Variants of an antibody Fv against a Bacteroidales helix-turn-helix protein

The target was a DNA-binding helix-turn-helix protein from Bacteroidales, or possibly one domain of it, with this sequence: MFIFAHTINKQMEQMTKKNCQNRIRVVLADKQITNRWLADQMGVTDMTVSRWKTNKIQPSMSQFVEIARLLQVDIKDLLEVDFNKNGVFSTNNN

The site was mostly helical, with adjoining loops, and mixed charged and hydrophobic side chains. The starting antibody Fv was: VH: QVQLVQSGAEVKKPGASVKVSCKAFGYLATYGLMHWVRQAPGQGLEWVGWIHLTNGNTNYAQKFQGRVTMTRDTSISTAYMELSRLRSDDTAVYYCARAGFPHGGFAIWGQGTMVTVSS VL: DIQMTQSPSSVSASVGDRVTIACRASESISNDLNWYQQRPGKAPQLLIYAASKLQSGVPSRFSGSGSGTDFTLTINSLQPEDFATYYCQQYRSYPYTFGGGTKLEIK

A model of the two together, with the target as the first chain:
Amino acid sequence: MFIFAHTINKQMEQMTKKNCQNRIRVVLADKQITNRWLADQMGVTDMTVSRWKTNKIQPSMSQFVEIARLLQVDIKDLLEVDFNKNGVFSTNNN
Amino acid sequence: QVQLVQSGAEVKKPGASVKVSCKAFGYLATYGLMHWVRQAPGQGLEWVGWIHLTNGNTNYAQKFQGRVTMTRDTSISTAYMELSRLRSDDTAVYYCARAGFPHGGFAIWGQGTMVTVSS
Amino acid sequence: DIQMTQSPSSVSASVGDRVTIACRASESISNDLNWYQQRPGKAPQLLIYAASKLQSGVPSRFSGSGSGTDFTLTINSLQPEDFATYYCQQYRSYPYTFGGGTKLEIK
């Protein structure tokens, strides 16, 4: 096992974790929509929306669809997935 | 764009229950909150509560807690409000309403359902 | 619960008059205040949201102002169709609450 291969795998693990972040904070800010409005429409608490915005938790897939419809955006606008940034050598990974 | 159509008028005796329906049409028919608001004859407006159309969660004004039950059937885009143990001061027009985007103002209202409770 | 107090409870006015209706919240609601118009036998119609923003299709003779606890609806140059009842409503916290209404009558 080569040292540089181990380092690359560790970087890719970290980047993979970051590649599945939501963009709810950005979209709400762009549309000037409050946490309170989204929480009410989603039937959740302000705390839940805050945790979504900080990526501490993620909405379910059904909740992402609902949020996209409520905010009048494509669901892909709610996701931050950047495959180009690190061309996954993972190769290693599947 | 969104339209709300409610069930017809009801006459009930004290102690009975009533179930009012609100069918939604349009873009967000199965998403978001459906609010219920009532108005006694010659009186002001009173918020009863809401139901979340996707997950079925509810939030009731404390005054109605224990007597009101809100449900929905997503297959027909219909919300329901049931009020039990009716009394004469429950006589009112009952409205369903939805907030407009992206604000909390009720921009979309059903036509209202008159519920009369009399002995 | 946040109590909403409207004044006056009724106003008599003539076509062309300017009318001001007040709404006071029992605690700060920032700008989370709506105004509705209700004509006899009809559902309420949204006039103003966020204290001062005109709902689509509402004539510009309607305006809203205020923030915090004190809010005002102003109708400039009353028209015959403006004779109705007006309600304020807070949407800051549950339960949502309405003012008692202001009935605007022709003099």
């Amino acid at each position: 096992m080569f040292i540089f291969a181990h380092t690359i795998n560790k970087q890719m693990e970290q980047m993979t974790k970051k590649n599945c972040q939501n963009r709810i904070r950005v979209v709400l800010a762009d549309k000037q929509i409050t946490n309170r409005w989204l929480a009410d429409q989603m039937g959740v608490t302000d705390m839940t929306v805050s945790r979504w915005k900080t990526n501490k938790i993620q909405p379910s897939m059904s909740q992402f669809v609902e949020i996209a419809r409520l905010l009048q955006v494509d669901i892909k606008d709610l996701l931050e997935v950047d495959f180009n940034k690190n061309g996954v050598f993972s190769t290693n990974n599947n | 764009q969104v339209q709300l159509v409610q069930s017809g008028a009801e006459v009930k005796k004290p102690g009975a229950s009533v179930k009012v329906s609100c069918k939604a049409f349009g873009y967000l028919a199965t998403y978001g909150l459906m609010h219920w608001v009532r108005q006694a004859p010659g009186q002001g407006l009173e918020w009863v509560g809401w139901i979340h159309l996707t997950n079925g969660n509810t939030n009731y004004a404390q005054k109605f807690q224990g007597r009101v039950t809100m449900t929905r059937d997503t297959s027909i885009s219909t919300a329901y409000m049931e009020l039990s143990r009716l009394r004469s001061d429950d006589t009112a027009v009952y409205y369903c309403a939805r907030a407009g985007f992206p604000h909390g103002g009720f921009a979309i209202w059903g036509q209202g359902t008159m519920v009369t409770v009399s002995s | 619960d946040i109590q909403m107090t409207q004044s006056p409870s009724s106003v008599s006015a003539s076509v062309g008059d300017r009318v001001t209706i007040a709404c006071r919240a029992s605690e700060s609601i920032s700008n989370d205040l709506n105004w509705y118009q209700q004509r006899p036998g009809k559902a309420p119609q949204l006039l103003i949201y966020a204290a001062s923003k005109l709902q689509s299709g509402v004539p510009s003779r309607f305006s809203g102002s205020g923030s915090g606890t004190d809010f005002t609806l102003t109708i400039n140059s009353l028209q015959p169709e403006d004779f109705a009842t007006y309600y304020c409503q807070q949407y800051r916290s549950y339960p949502y609450t309405f003012g008692g209404g202001t009935k605007l009558e022709i003099k």

Residues are numbered sequentially along each chain; those marked VH or VL belong to the antibody, and all others to the target. Every structure and binding outcome described here was predicted by computation, not measured.

The first design carried VH P102F, at a CDR-H3 proline that rested against I33. Predicted affinity decreased. No reliable pose emerged, so the contacts offered no explanation.

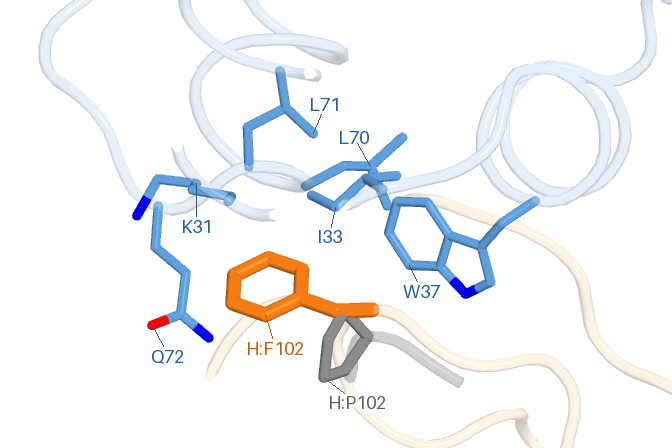
VH P102F near I33, W37 and L71, with the old side chain gray, the new one orange and target residues blue. Here and below, any dashes link polar atoms that lie close in one sampled model; a bond that most other predictions lack is treated as absent in the text.

VH W50N/H52Y altered CDR-H2, where the tryptophan lay against G43 and the histidine hydrogen-bonded to E66 and the backbone of Q41 and M42. This design was inferior to the start by the score. Lost aromatic packing or disrupted hydrogen bonds could have been responsible.

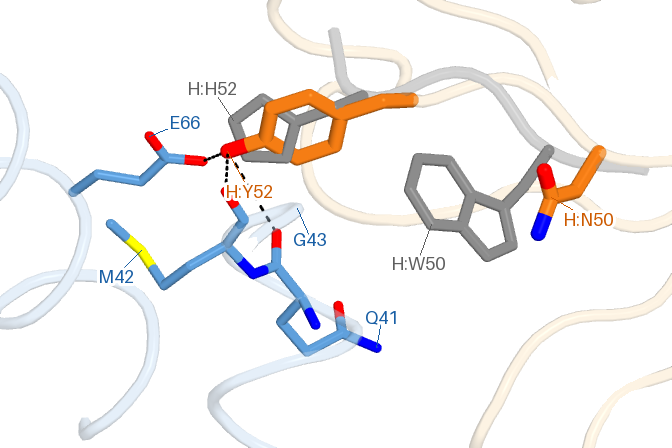
VH W50N/H52Y with Q41, M42, G43 and E66.

VH G32A was paired with VL Y94F. The glycine backbone hydrogen-bonded to E66, and the tyrosine to D40. The modelled interaction got weaker. Phenylalanine lacks the hydroxyl needed for the D40 bond, though the added methyl group of alanine may also have crowded CDR-H1.

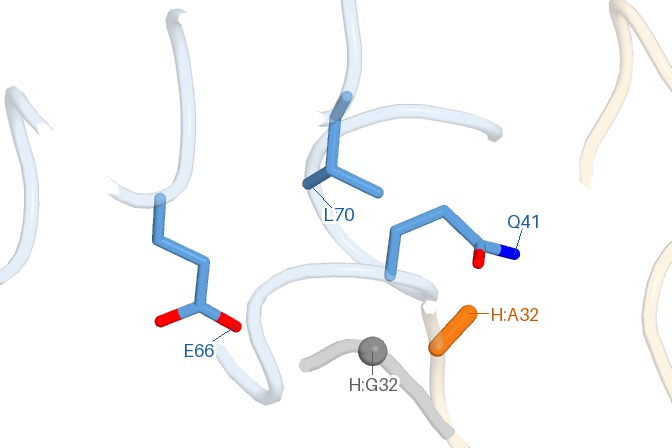
VH G32A with Q41, E66 and L70.

In VH L33I/G104L, the original leucine contacted D40 and Q41, while the glycine only grazed W37. Predicted affinity was higher than for the start, and both mutations were kept. VH I33 retained the Q41 contact, and VH L104 lay against R36, W37 and D40. Filling space along this helix plausibly helped, although neither mutation was tested alone.

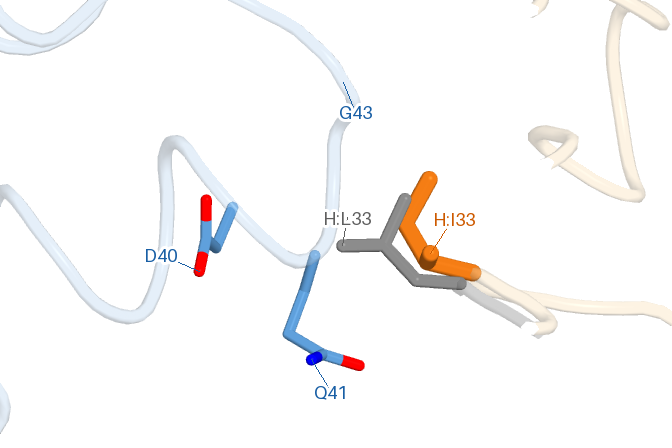
VH L33I with D40, Q41 and G43.

Next, VH F101L was combined with VL R92K. The phenylalanine touched I33, W37, L71 and Q72, and the arginine backbone hydrogen-bonded to R36. The result was expected to be a weaker binder than the best design so far. Leucine may have covered the hydrophobic patch less fully in this setting, but the lysine could also have contributed.

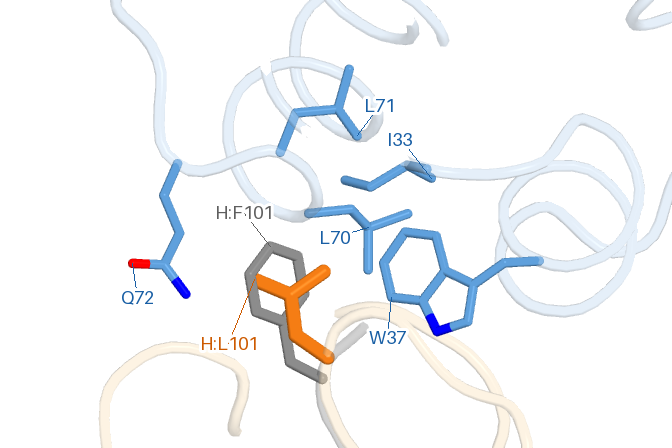
VH F101L with I33, W37, L71 and Q72.

VH Y31D replaced a CDR-H1 tyrosine that leaned on E66 and R69. Predicted affinity decreased sharply. The mutation probably cost broad ring contacts while placing a negative charge near E66.

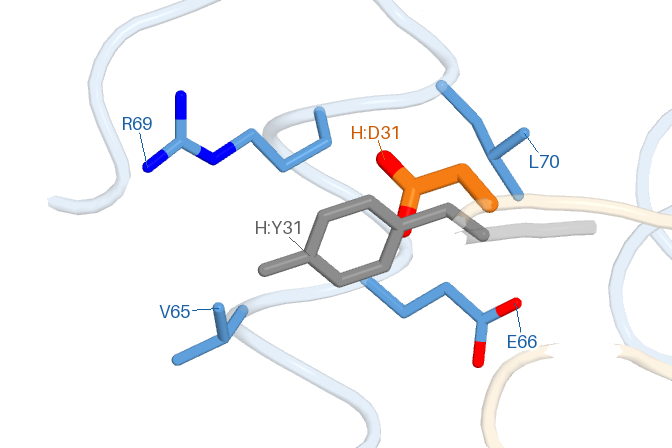
VH Y31D, laid onto the earlier design's pose, with V65, E66, R69 and L70.

VH P102Y put tyrosine in place of the proline beside I33. The modelled interaction became weaker. The complex could not be placed with confidence, leaving the cause unclear.

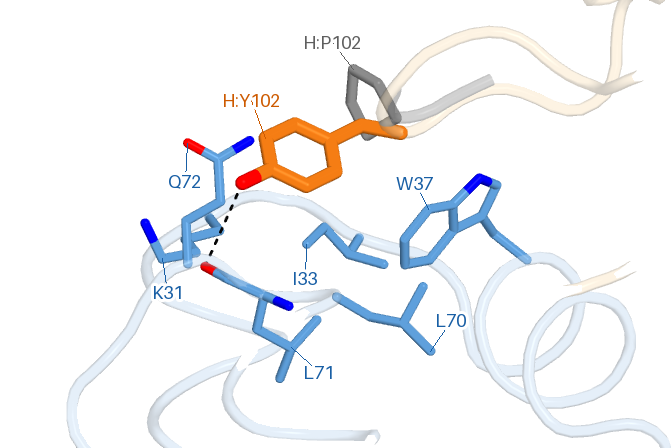
VH P102Y with I33, W37, L71 and Q72.

VH Y31H/L104K changed both the tyrosine against E66 and R69 and the leucine against R36, W37 and D40. Predicted affinity was much lower. A smaller, more polar ring may have packed less well, and lysine may have been repelled by R36.

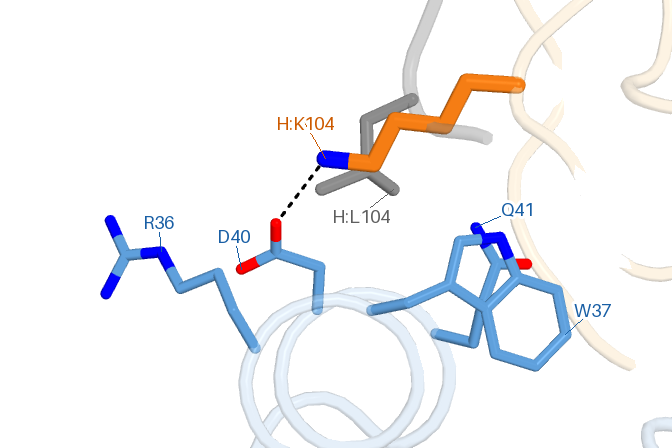
VH L104K with R36, W37, D40 and Q41.

VH P102F was then made in the design carrying VH L33I/G104L, where the proline still touched I33. Predicted affinity increased, making this the best design so far. The pose shifted, and VH F102 spread over I33, W37, L71 and Q72, the patch previously covered by VH F101. VH Y31 traded R69 for L70, VH I33 traded Q41 for D40, VH H52 gained a hydrogen bond to the D40 backbone, and VH G32 lost its bond to E66. Because the same mutation was unfavorable in the starting design, its benefit apparently depended on one or both earlier changes.

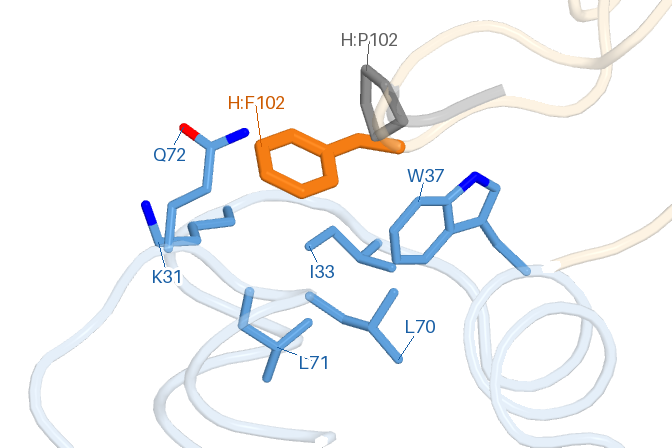
VH P102F with K31, I33, W37, L70, L71 and Q72.

VH G100D added an acidic side chain to a CDR-H3 glycine whose backbone hydrogen-bonded to W37. This design was far inferior by the score. The loop may need a backbone conformation that glycine adopts most easily.

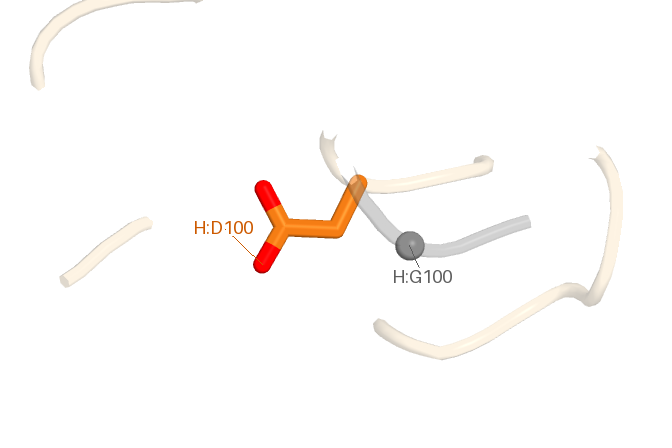
VH G100D, with no target residue close enough to be drawn.

VH R98N shortened an arginine at the base of CDR-H3 that made only marginal contact with Q41. The modelled interaction got much weaker. So slight a contact did not explain this; the arginine may instead have supported the shape of the loop.

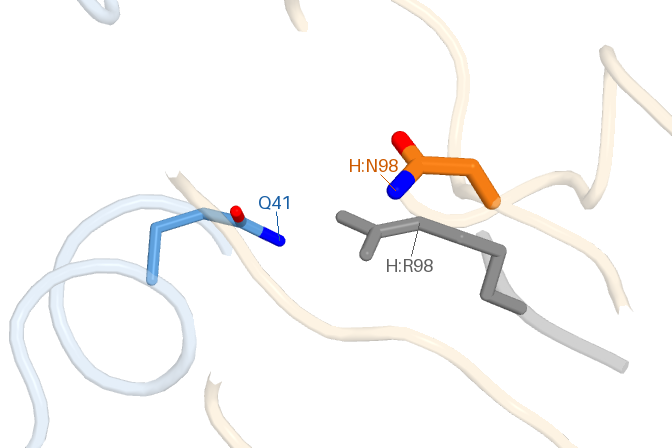
VH R98N with Q41.

VH G100R placed a basic side chain on the glycine bonded to W37. Predicted affinity decreased greatly. With both charges unfavorable, limited room or backbone geometry seemed a likelier cause than electrostatics.

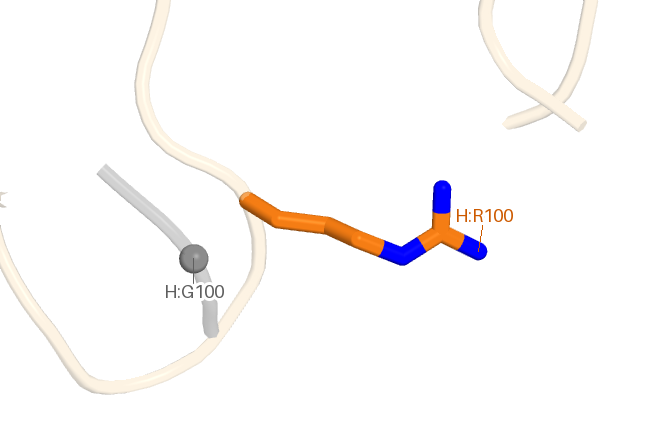
VH G100R, with no target residue within drawing range.

Two leucines were replaced in VH L28G/L104H, the first lying against R69 and L70 and the second against R36 and W37. The design was expected to be a much weaker binder. Nonpolar packing was probably lost, though the share of each mutation was unknown.

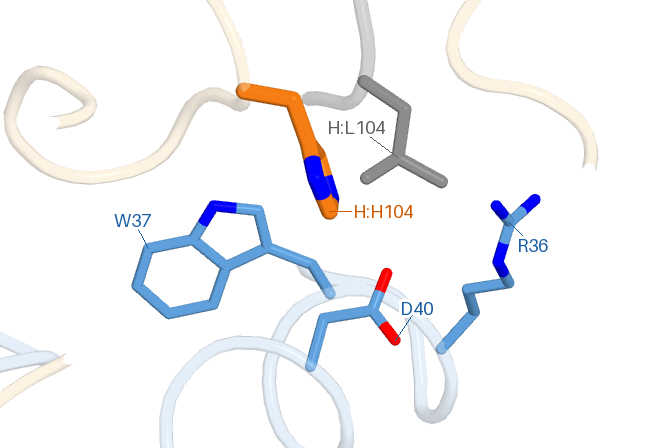
VH L104H with R36, W37 and D40.

Another design joined VH F101L with VL Y96R. By now the phenylalanine only brushed W37 and Q72, while the tyrosine lay against R36 and hydrogen-bonded to it. The modelled interaction got stronger, and both mutations were carried forward. VH L101 contacted Q72, and VL R96 formed a salt bridge with D40 despite sitting near the positive R36. The earlier contact changes at VH Y31, VH G32, VH I33 and VH H52 were reversed. The salt bridge may have outweighed the repulsion, and leucine may have become acceptable once VH F102 covered the hydrophobic patch, but these effects were not separated.

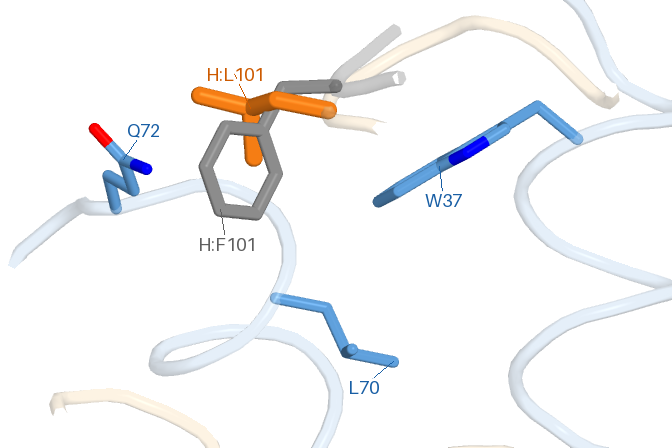
VH F101L with W37, L70 and Q72.

VH F102R exchanged the ring lying on I33, W37 and L71 for arginine. This design was superior by the score and became the best design so far. VH R102 hydrogen-bonded to the K31 backbone, while VH L101 lost contact with Q72. The position evidently did not require a ring, and a long hydrogen-bond donor may have suited the edge of the patch better.

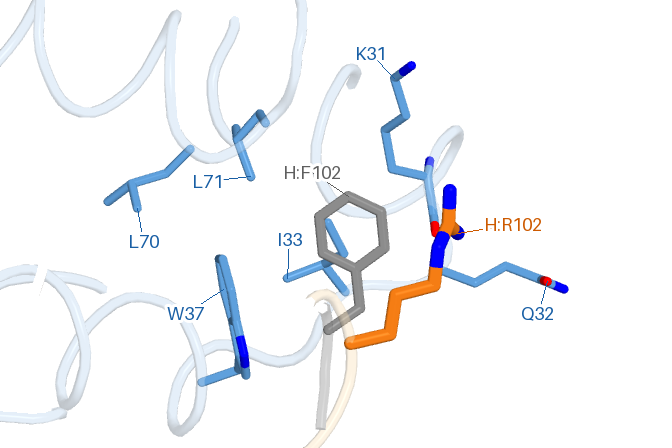
VH F102R with K31, I33, W37 and L71.

VH R102D/H103L changed that arginine, bonded to K31, and the adjacent histidine, whose backbone bonded to W37. Predicted affinity was lower. VH D102 scarcely reached I33 and W37, whereas VH L103 kept the backbone bond. VH L101 gained contact with W37, VL Y94 lost its packing against D40, and VL R96 no longer lay close to R36. Loss of the K31 bond was a plausible cause, although the histidine side chain may also have mattered.

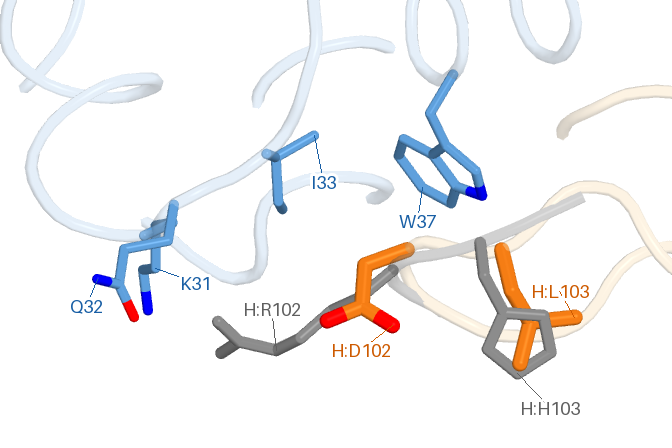
VH R102D/H103L with K31, Q32, I33 and W37.

VL Y91D/R96L altered CDR-L3, where the tyrosine held R36 through packing and a backbone hydrogen bond, and the arginine paired with D40 close to R36. Predicted affinity was far lower. Leucine cannot form the salt bridge and aspartate lacks the ring, so either loss could have contributed.

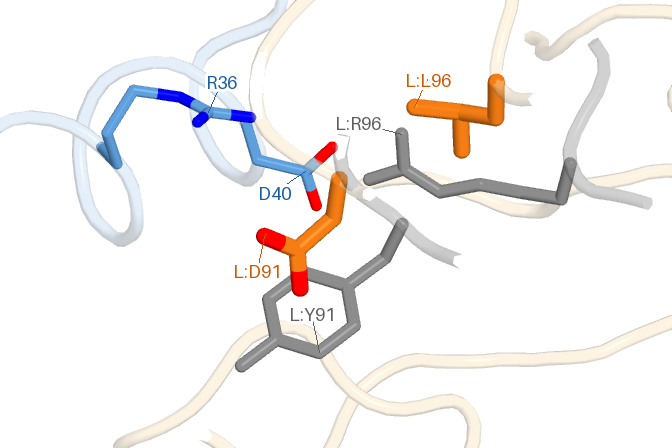
VL Y91D/R96L with R36 and D40.

The best design overall carried VH L33I/F101L/P102R/G104L and VL Y96R. It was far superior to the start by the score, and its interface was predicted with moderate confidence. Its sequence was: VH: QVQLVQSGAEVKKPGASVKVSCKAFGYLATYGIMHWVRQAPGQGLEWVGWIHLTNGNTNYAQKFQGRVTMTRDTSISTAYMELSRLRSDDTAVYYCARAGLRHLGFAIWGQGTMVTVSS VL: DIQMTQSPSSVSASVGDRVTIACRASESISNDLNWYQQRPGKAPQLLIYAASKLQSGVPSRFSGSGSGTDFTLTINSLQPEDFATYYCQQYRSYPRTFGGGTKLEIK

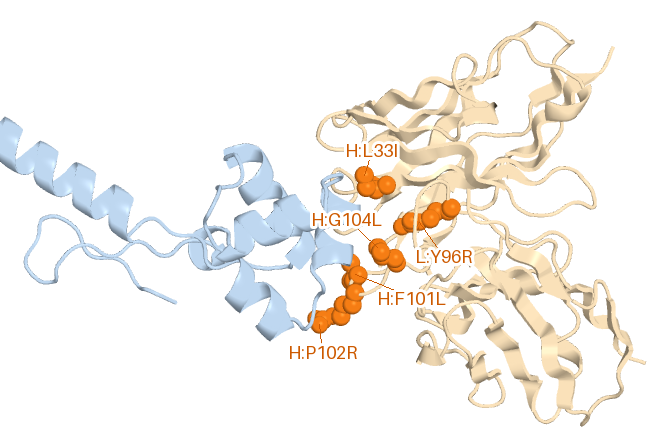
The final complex, with the target pale blue, the antibody pale orange and side chains differing from the start as orange spheres.

Taken together, the predictions favored a binder that engaged R36, W37 and D40 with both chains. Leucine at VH 104 packed against all three, and the backbones of VH G100 and VH H103 bonded to W37. VL Y91 and the acidic VL D32 met R36, while the VL Y94 hydroxyl and the basic VL R96 met D40. Around E66, R69 and L70, the favored designs kept nonpolar and aromatic bulk at VH L28 and VH Y31, with hydrogen bonds to E66 from VH G32, VH H52 and VH T54 in the final model. At VH 102, an arginine reaching the K31 backbone was preferred, whereas the value of phenylalanine depended on the surrounding sequence.

The predictions argued most clearly against a charged side chain at VH 100, aspartate at VH 31 and asparagine at VH 98. On the less direct evidence of paired mutations, they also disfavored polar residues at VH 104, removal of the VH L28 side chain, and disruption of the CDR-H2 contacts or the VL bonds to D40.